Mutating a minibinder against a DinB-like protein from Anaerolineae

Target, a DinB-like domain-containing protein (possibly just one domain of it): MNSFAEQQLPLLDMTLALRHELMPTLTDEDLAFQIAGNPTLGGILKQFAETEQQYADSFVTAKHDWSLTLEPELATSVEALKARYAQTEQAFKDKLSSLSEEDVANRIIDREHMQIPVSTQFHIYREAFLIYSAKIVVYLRAMGKEVPEQLTMWIG

Starting minibinder, 66 residues: SDDEDDRFAALLALYELLFELQELFYAALSAAERAGDPEGIREIYRAYFKFRRAILEEIREIRRSR

The predicted pose of the binder on its target:
Amino acid sequence: MNSFAEQQLPLLDMTLALRHELMPTLTDEDLAFQIAGNPTLGGILKQFAETEQQYADSFVTAKHDWSLTLEPELATSVEALKARYAQTEQAFKDKLSSLSEEDVANRIIDREHMQIPVSTQFHIYREAFLIYSAKIVVYLRAMGKEVPEQLTMWIG
Amino acid sequence: SDDEDDRFAALLALYELLFELQELFYAALSAAERAGDPEGIREIYRAYFKFRRAILEEIREIRRSR
Repeated sequence: MNSFAEQQLPLLDMTLALRHELMPTLTDEDLAFQIAGNPTLGGILKQFAETEQQYADSFVTAKHDWSLTLEPELATSVEALKARYAQTEQAFKDKLSSLSEEDVANRIIDREHMQIPVSTQFHIYREAFLIYSAKIVVYLRAMGKEVPEQLTMWIG
Repeated sequence: SDDEDDRFAALLALYELLFELQELFYAALSAAERAGDPEGIREIYRAYFKFRRAILEEIREIRRSR
């Protein structure tokens, strides 16, 4: 494990706990809820998994594949989402951890419109995680569901 | 109600705008660093925080209005 992953992955785990707290509170029926002009809650949660997998893969391939999609049933099944998140979380940690110190210092990730270091790619995803979490809180409130306490503390 | 639905949709649009701002910021920063343009870097940070603050203030305003 490189020193960047050693320092940063424990902090990422604290944010992953937000999604771990959220998912058991949802039912498949909840996933169909839609705000006009936006994806369903299930659609947002599927995009979240796709984004996490895209970032995870990019550490090894040095390319952010914006076109990556995952299985359609993620948009309609809480059980499938939870299983897939376990896989994408592990892939993210394993792939970042697999990099040598030289890779972390020198690898440039191609996002098509820009090229950035591994550390910047990780930082962008950490921000993206919180923005997805904030969007999910909007859906929960629109549905009249309780927002898990830790999500409220981080997001407001 | 239509007002409530509009409010939630506006919040989602503002959070989506934060994704777009983030991408624009890092793309501009990368180009300025490659060009060795420290004035450009400072201007990019200043613009980023100005726009980010405006978006977050609008989010806060919408969340408070009922």

The site was mostly helical, running along the target from Thr120 to Ala142. At one end, target Ile35, Val138 and Ala142 formed a hydrophobic patch flanked by Lys135 and Arg141. Target Ile124, Glu127 and Ile131 occupied the middle, and a loop and strand spanning Arg111 to Pro117 formed the other end. The binder laid its first helix along this surface, with its second helix touching more sparingly.

All structures and outcomes here were computed, and binding was never measured. Each mutant was built from and compared with the best design so far, called the reference.

1. Gln22→Val replaced a residue in the binder's first helix that lay against target Ile124 and hydrogen-bonded to its backbone and to Glu127. Against the starting design, predicted binding was stronger, and this mutant became the reference. Val22 gave up those bonds and simply rested on target Glu127, while binder Leu18, Phe19 and Tyr26 picked up target Ile131, Ile124 and His123, respectively. Some other contacts lapsed, but the smaller side chain may have let the helix settle more favorably.

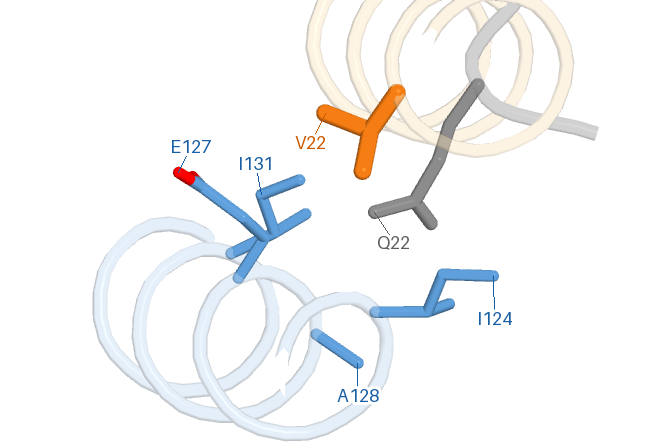
Gln22→Val, with the old side chain in gray, the new one in orange, and target Ile124, Glu127, Ala128 and Ile131 in blue. These views use one predicted model apiece and draw its polar contacts as dashes; the description keeps to bonds found in a majority of the models.

2. Glu23→Val came with Tyr26→Ala. Binder Glu23 had formed a salt bridge with target Arg111, and Tyr26 had covered target Thr120, His123 and Ile124 while hydrogen-bonding to Arg126. When both were introduced, modelled binding weakened, so neither was kept. Val23 touched target Met114, and Ala26 reached only Ile124. Losing the broad aromatic ring was a plausible cost, though its effect could not be separated from that of the lost salt bridge.

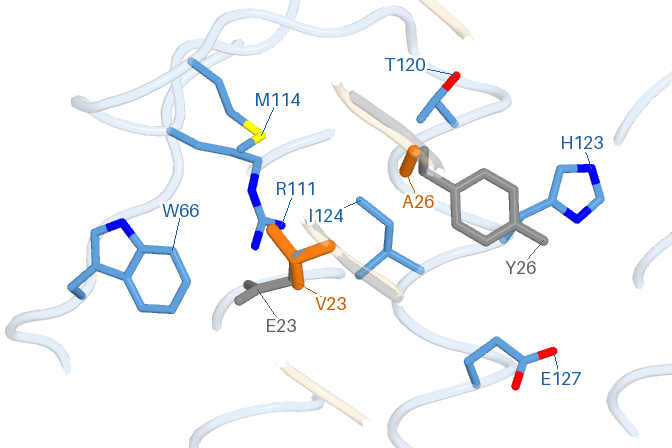
Glu23→Val and Tyr26→Ala near target Arg111, Met114, Thr120, His123 and Ile124.

3. Tyr26→Trp enlarged that same ring over target Thr120, His123 and Ile124, while Arg52→Pro replaced a second-helix residue salt-bridged to target Glu127. Under these mutations, predicted binding was worse, and the reference stood. Trp26 still met target His123 and Ile124 and added a hydrogen bond to Glu127, but Pro52 had no lasting contact. Proline removes the charge and tends to disrupt helices, so the tryptophan was not necessarily at fault.

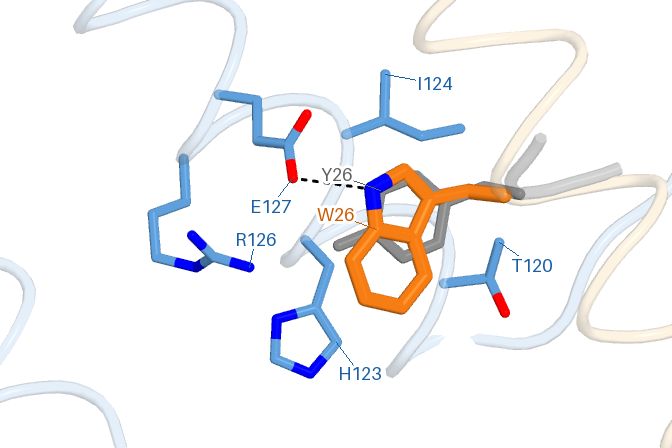
Tyr26→Trp beside target Thr120, His123, Ile124, Arg126 and Glu127.

4. Phe8→Met was paired with Val22→Lys. Binder Phe8 had sat among target Ile35, Val138, Arg141 and Ala142, and Val22 against Glu127. Computed affinity afterward was greatly reduced, and the mutant was dropped. Met8 no longer reached target Arg141, Lys22 touched Glu127 without forming a salt bridge, and the neighboring contacts gained in mutant 1 disappeared. Either the missing ring or a long, charged side chain at position 22 could have spoiled the fit.

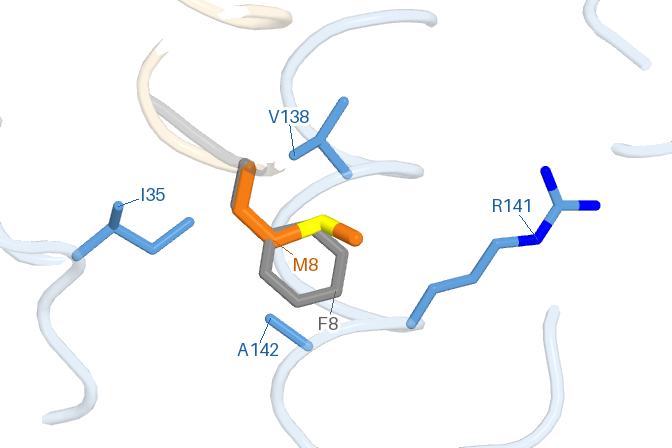
Phe8→Met among target Ile35, Val138, Arg141 and Ala142.

5. Leu11→Phe and Tyr48→Leu changed a binder residue resting on target Val138 and a second-helix residue that only grazed target Glu127. Compared with the reference, predicted binding was far weaker, so both were discarded. Phe11 still touched Val138, Leu48 had no consistent partner, and binder Phe19 lost target Ile124. These modest shifts did not explain so large a drop. Crowding at position 11 or altered packing within the binder were both possible.

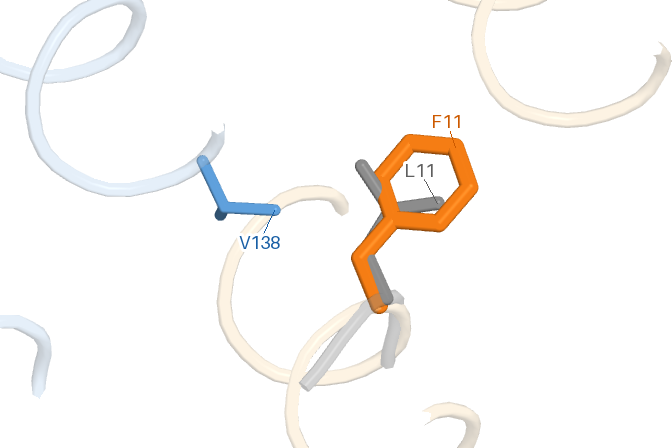
Leu11→Phe next to target Val138.

6. Phe8→Val shrank the side chain on the target's Ile35 and Val138 patch, and Glu16→Ala removed the binder's salt bridge to target Lys135. With both introduced, modelled binding weakened sharply, and the reference was retained. The mutant could not be placed on the target with any confidence, so there were no new contacts to interpret. Presumably, giving up an aromatic ring and a charge pair together left too little to hold this end of the helix.

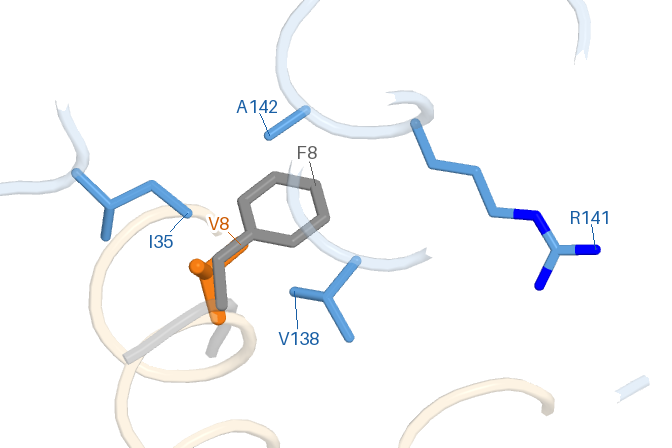
Phe8→Val with target Ile35, Val138, Arg141 and Ala142.

7. Phe8→Tyr, on its own, added a hydroxyl to the ring lying against target Ile35, Val138, Arg141 and Ala142. Under this mutation, predicted binding was essentially unaffected, and the reference kept Phe8. Tyr8 touched the same target residues, which suggested that the ring did the work and the hydroxyl was merely tolerated.

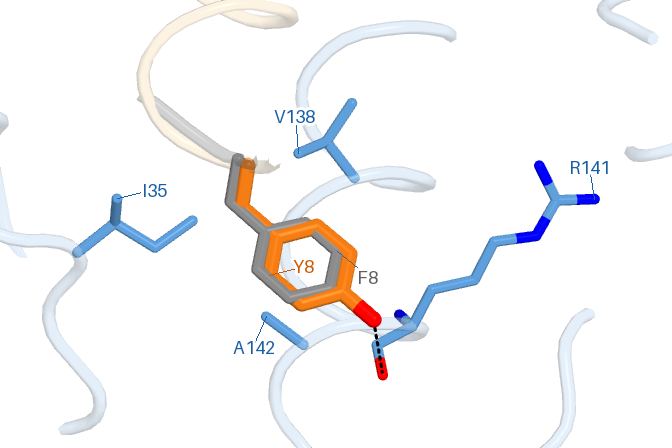
Phe8→Tyr among target Ile35, Val138, Arg141 and Ala142.

8. Leu12→Gln was combined with Glu16→Gln. Binder Leu12 had nestled among target Ile35, Asn38, Lys135, Val138 and Tyr139, one turn from the bridge between Glu16 and Lys135. Expected affinity after the pair was much reduced, and neither was carried forward. No reliable binding position emerged. Glutamine made one position polar and the other uncharged, and either change could have accounted for the loss.

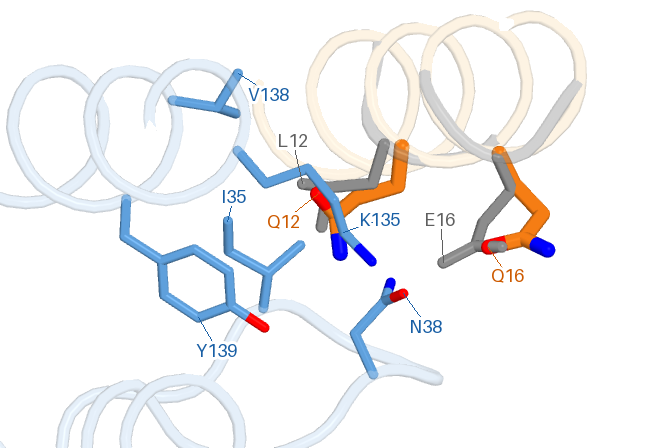
Leu12→Gln and Glu16→Gln, overlaid on the reference's pose, with target Ile35, Asn38, Lys135, Val138 and Tyr139.

9. Ala27→Lys put a long, positive side chain where the binder's alanine had touched target Met114. Relative to the reference, computed binding was weaker, and the mutation was set aside. Lys27 kept the Met114 contact, but binder Phe19 lost target Ile124, and binder Tyr26 lost its hydrogen bond to target Arg126. The cost may therefore have come from disturbing its neighbors in this particular design.

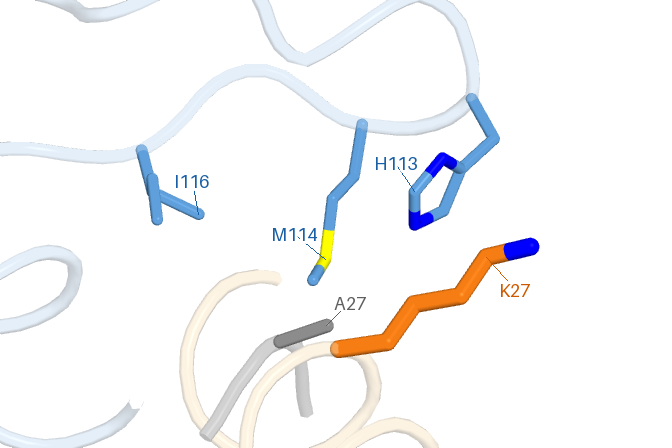
Ala27→Lys near target His113, Met114 and Ile116.

10. Ala27→Leu gave the same position, facing target Met114, a larger hydrophobic side chain. When it was introduced, predicted binding stayed about the same, so Ala27 remained. Leu27 reached target Ile116 as well as Met114. There was apparently room for more than a methyl group here, but the added contact brought no clear benefit.

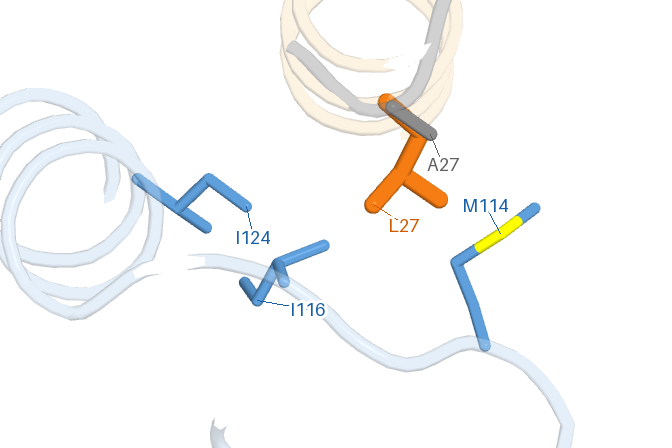
Ala27→Leu near target Met114, Ile116 and Ile124.

11. Asp5→Gln altered a residue near the binder's N-terminus that had only brushed target Ile35. With this mutation, modelled binding was better, and the mutant became the reference. Gln5 formed a hydrogen bond to the backbone of target Ala36. Glutamine is longer than aspartate and can donate hydrogen bonds as well as accept them, which probably suited it to this loop.

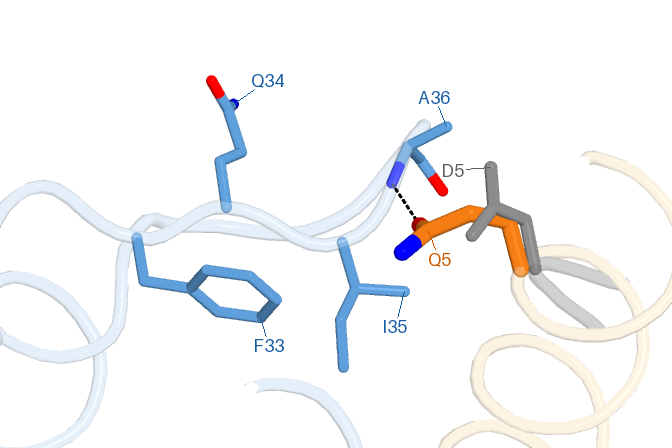
Asp5→Gln beside target Phe33, Gln34, Ile35 and Ala36.

12. Phe8→Tyr came up again, now with Gln5 a turn away and the old ring still on target Ile35, Val138, Arg141 and Ala142. Predicted affinity afterward was practically unchanged, and the reference stayed. Tyrosine again reproduced phenylalanine's contacts, so the two rings looked interchangeable in this background too.

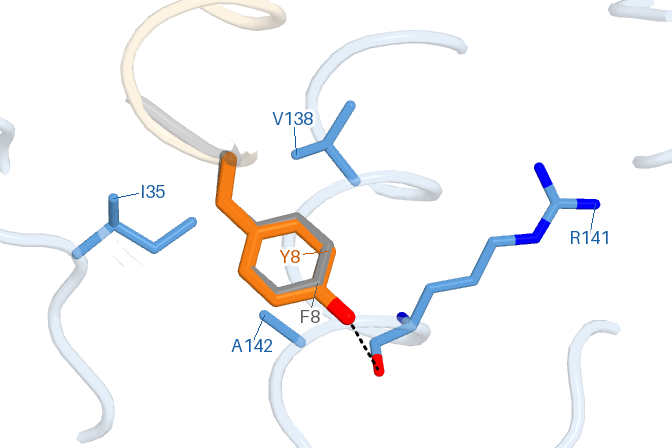
Phe8→Tyr with target Ile35, Val138, Arg141 and Ala142.

13. Ala9→Ile was made together with Ala27→Lys. Binder Ala9 had been at the fringe of target Ile35, Ala36 and Asn38, and Ala27 against Met114. Versus the reference, computed binding was weaker, and the pair was dropped. Ile9 made only glancing contact and Lys27 stayed on Met114, while binder Gln5 lost its hydrogen bond and Phe19 lost target Ile124. Lys27 had already been unfavorable alone, so the isoleucine's share was unclear.

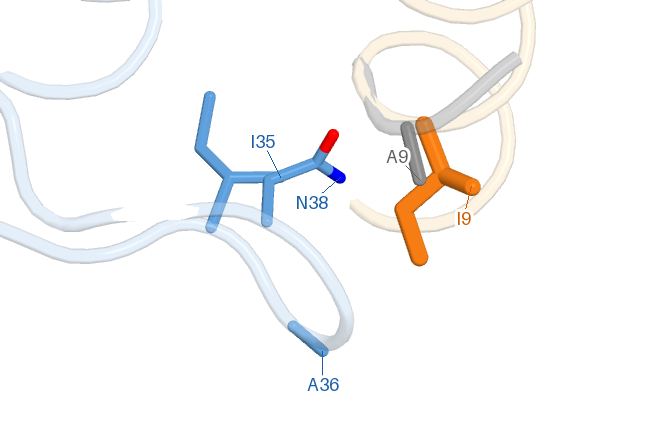
Ala9→Ile near target Ile35, Ala36 and Asn38.

14. Phe8→Tyr, on the target's Ile35 and Val138 patch, was joined by Glu23→Ile, which removed the salt bridge to target Arg111. Once both were introduced, predicted binding improved, giving a new reference. Tyr8 kept the usual partners, Ile23 lay against target Met114, and binder Tyr15 gained target Ile131. Since Tyr8 alone had been neutral on the same reference, Ile23 was the likely source, perhaps because hydrophobic packing here was worth more than a charge pair competing with water.

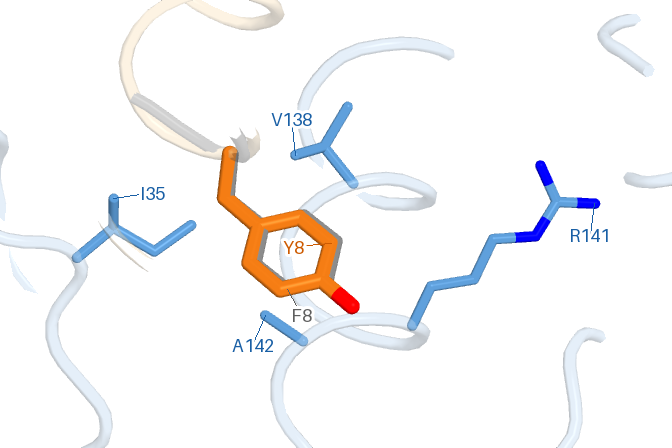
Phe8→Tyr against target Ile35, Val138, Arg141 and Ala142.

15. Glu16→Asp shortened the acid paired with target Lys135, and Ser30→Met replaced a binder residue that scarcely reached target Pro117 and Thr120. Under the two mutations, modelled binding was better, and both entered the reference. Asp16 preserved the salt bridge, and Met30 lay across target Ile116 and Pro117. Binder Ile23 shifted from target Met114 to Ile124, while Tyr26 let go of target His123 and Arg126. New hydrophobic contact with the strand was a plausible reason for the gain, although neither mutation was tested alone.

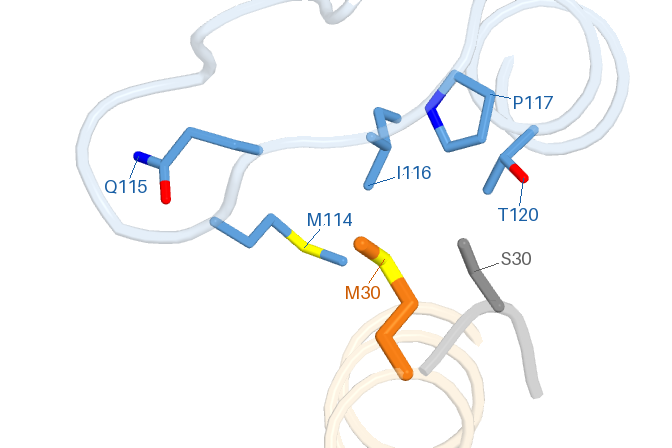
Ser30→Met near target Met114, Gln115, Ile116, Pro117 and Thr120.

16. Leu12→Ser and Asp16→Tyr replaced the binder leucine surrounded by target Ile35, Asn38, Lys135, Val138 and Tyr139, and the acid bridging to Lys135. Predicted affinity after this was greatly reduced, and the reference held. As in mutant 8, the binder had no dependable placement. A small polar serine probably could not fill the leucine's space, and tyrosine offered the lysine no negative charge.

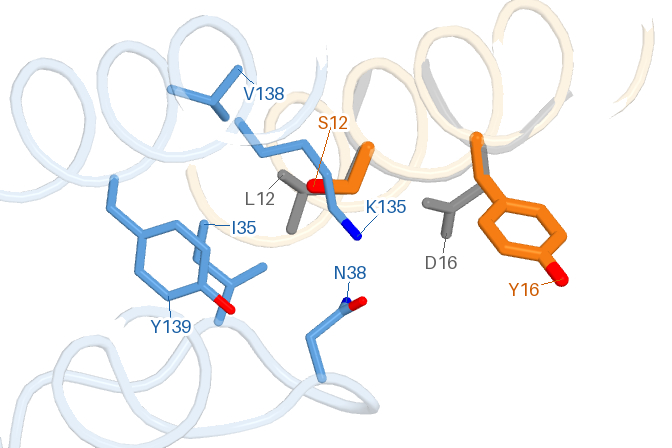
Leu12→Ser and Asp16→Tyr, overlaid on the reference's pose, with target Ile35, Asn38, Lys135, Val138 and Tyr139.

17. Arg7→Phe changed a binder residue with no persistent target contact, and Arg63→Gln changed a second-helix residue close to the similarly charged target Arg141. Against the reference, computed binding was roughly equivalent, and neither was adopted. Phe7 found no partner, and Gln63 only skimmed Arg141. Any repulsion between the arginines may have been minor, or its relief was offset by something else.

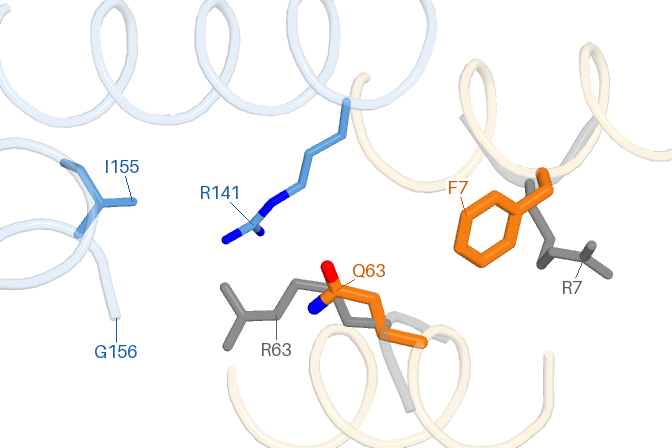
Arg63→Gln and Arg7→Phe, with target Arg141, Ile155 and Gly156.

18. Phe19→Trp, Ala27→Lys and Arg66→Leu came together. Binder Phe19 had rested on target Ile124, Glu127, Ala128 and Ile131, Ala27 by now hardly reached target Met114, and the binder's terminal Arg66 had no regular partner. With all three introduced, predicted binding improved, and the mutant became the reference. Trp19 covered the same residues, Lys27 met Met114, and Leu66 stayed free of the target. Binder Tyr8 gained a hydrogen bond to the backbone of target Arg141, while binder Gln5, Tyr15 and Ile23 lost their contacts with target Ala36, Ile131 and Ile124, respectively. The larger ring was a plausible contributor, given that Lys27 had been unfavorable earlier, but its effect was not isolated.

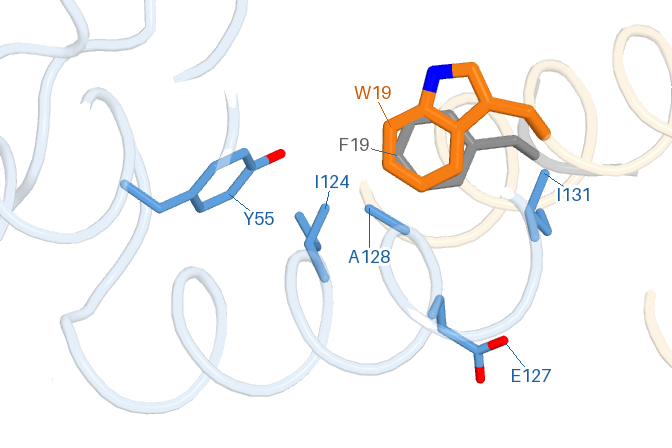
Phe19→Trp among target Tyr55, Ile124, Glu127, Ala128 and Ile131.

Mutant 18 was the best design overall, with a confidently modelled interface and far better predicted binding than the start. It carried Asp5→Gln, Phe8→Tyr, Glu16→Asp, Phe19→Trp, Gln22→Val, Glu23→Ile, Ala27→Lys, Ser30→Met and Arg66→Leu.

Final sequence: SDDEQDRYAALLALYDLLWELVILFYKALMAAERAGDPEGIREIYRAYFKFRRAILEEIREIRRSL

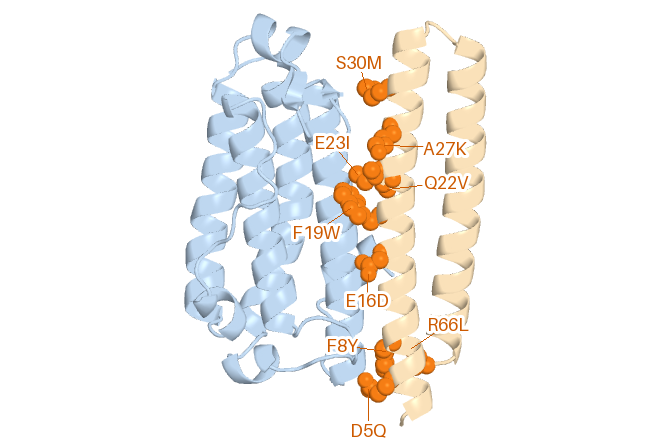
The final complex, with the target in pale blue, the binder in pale orange, and side chains that differ from the start as orange spheres.

For this target, the predictions favored a helix with a long, mostly hydrophobic face and a well-placed acid. At the target's Ile35 and Val138 patch, that meant phenylalanine or tyrosine at binder position 8 and leucines at 11 and 12, beside Tyr15, which was never varied. Aspartate or glutamate at 16 paired with target Lys135. Over target Ile124 to Ile131, the better designs had aromatic rings at 19 and 26 and a compact valine at 22. Isoleucine at 23 and methionine at 30 accompanied gains toward the target's strand. Glutamine at 5 helped at the opposite end, although neither it nor Ile23 kept its contact in the final model.

The combinations to avoid were those that removed the ring at binder position 8 or 26, made 12 polar, took the acid from 16, put lysine at 22 or proline at 52, or paired Phe11 with Leu48. All were double mutants, so the individual costs remained uncertain. Salt bridges were best judged one by one: the bridge to target Arg111 could be traded away, whereas every mutant lacking the acid facing target Lys135, each with a nearby hydrophobic residue also changed, had far weaker predicted binding.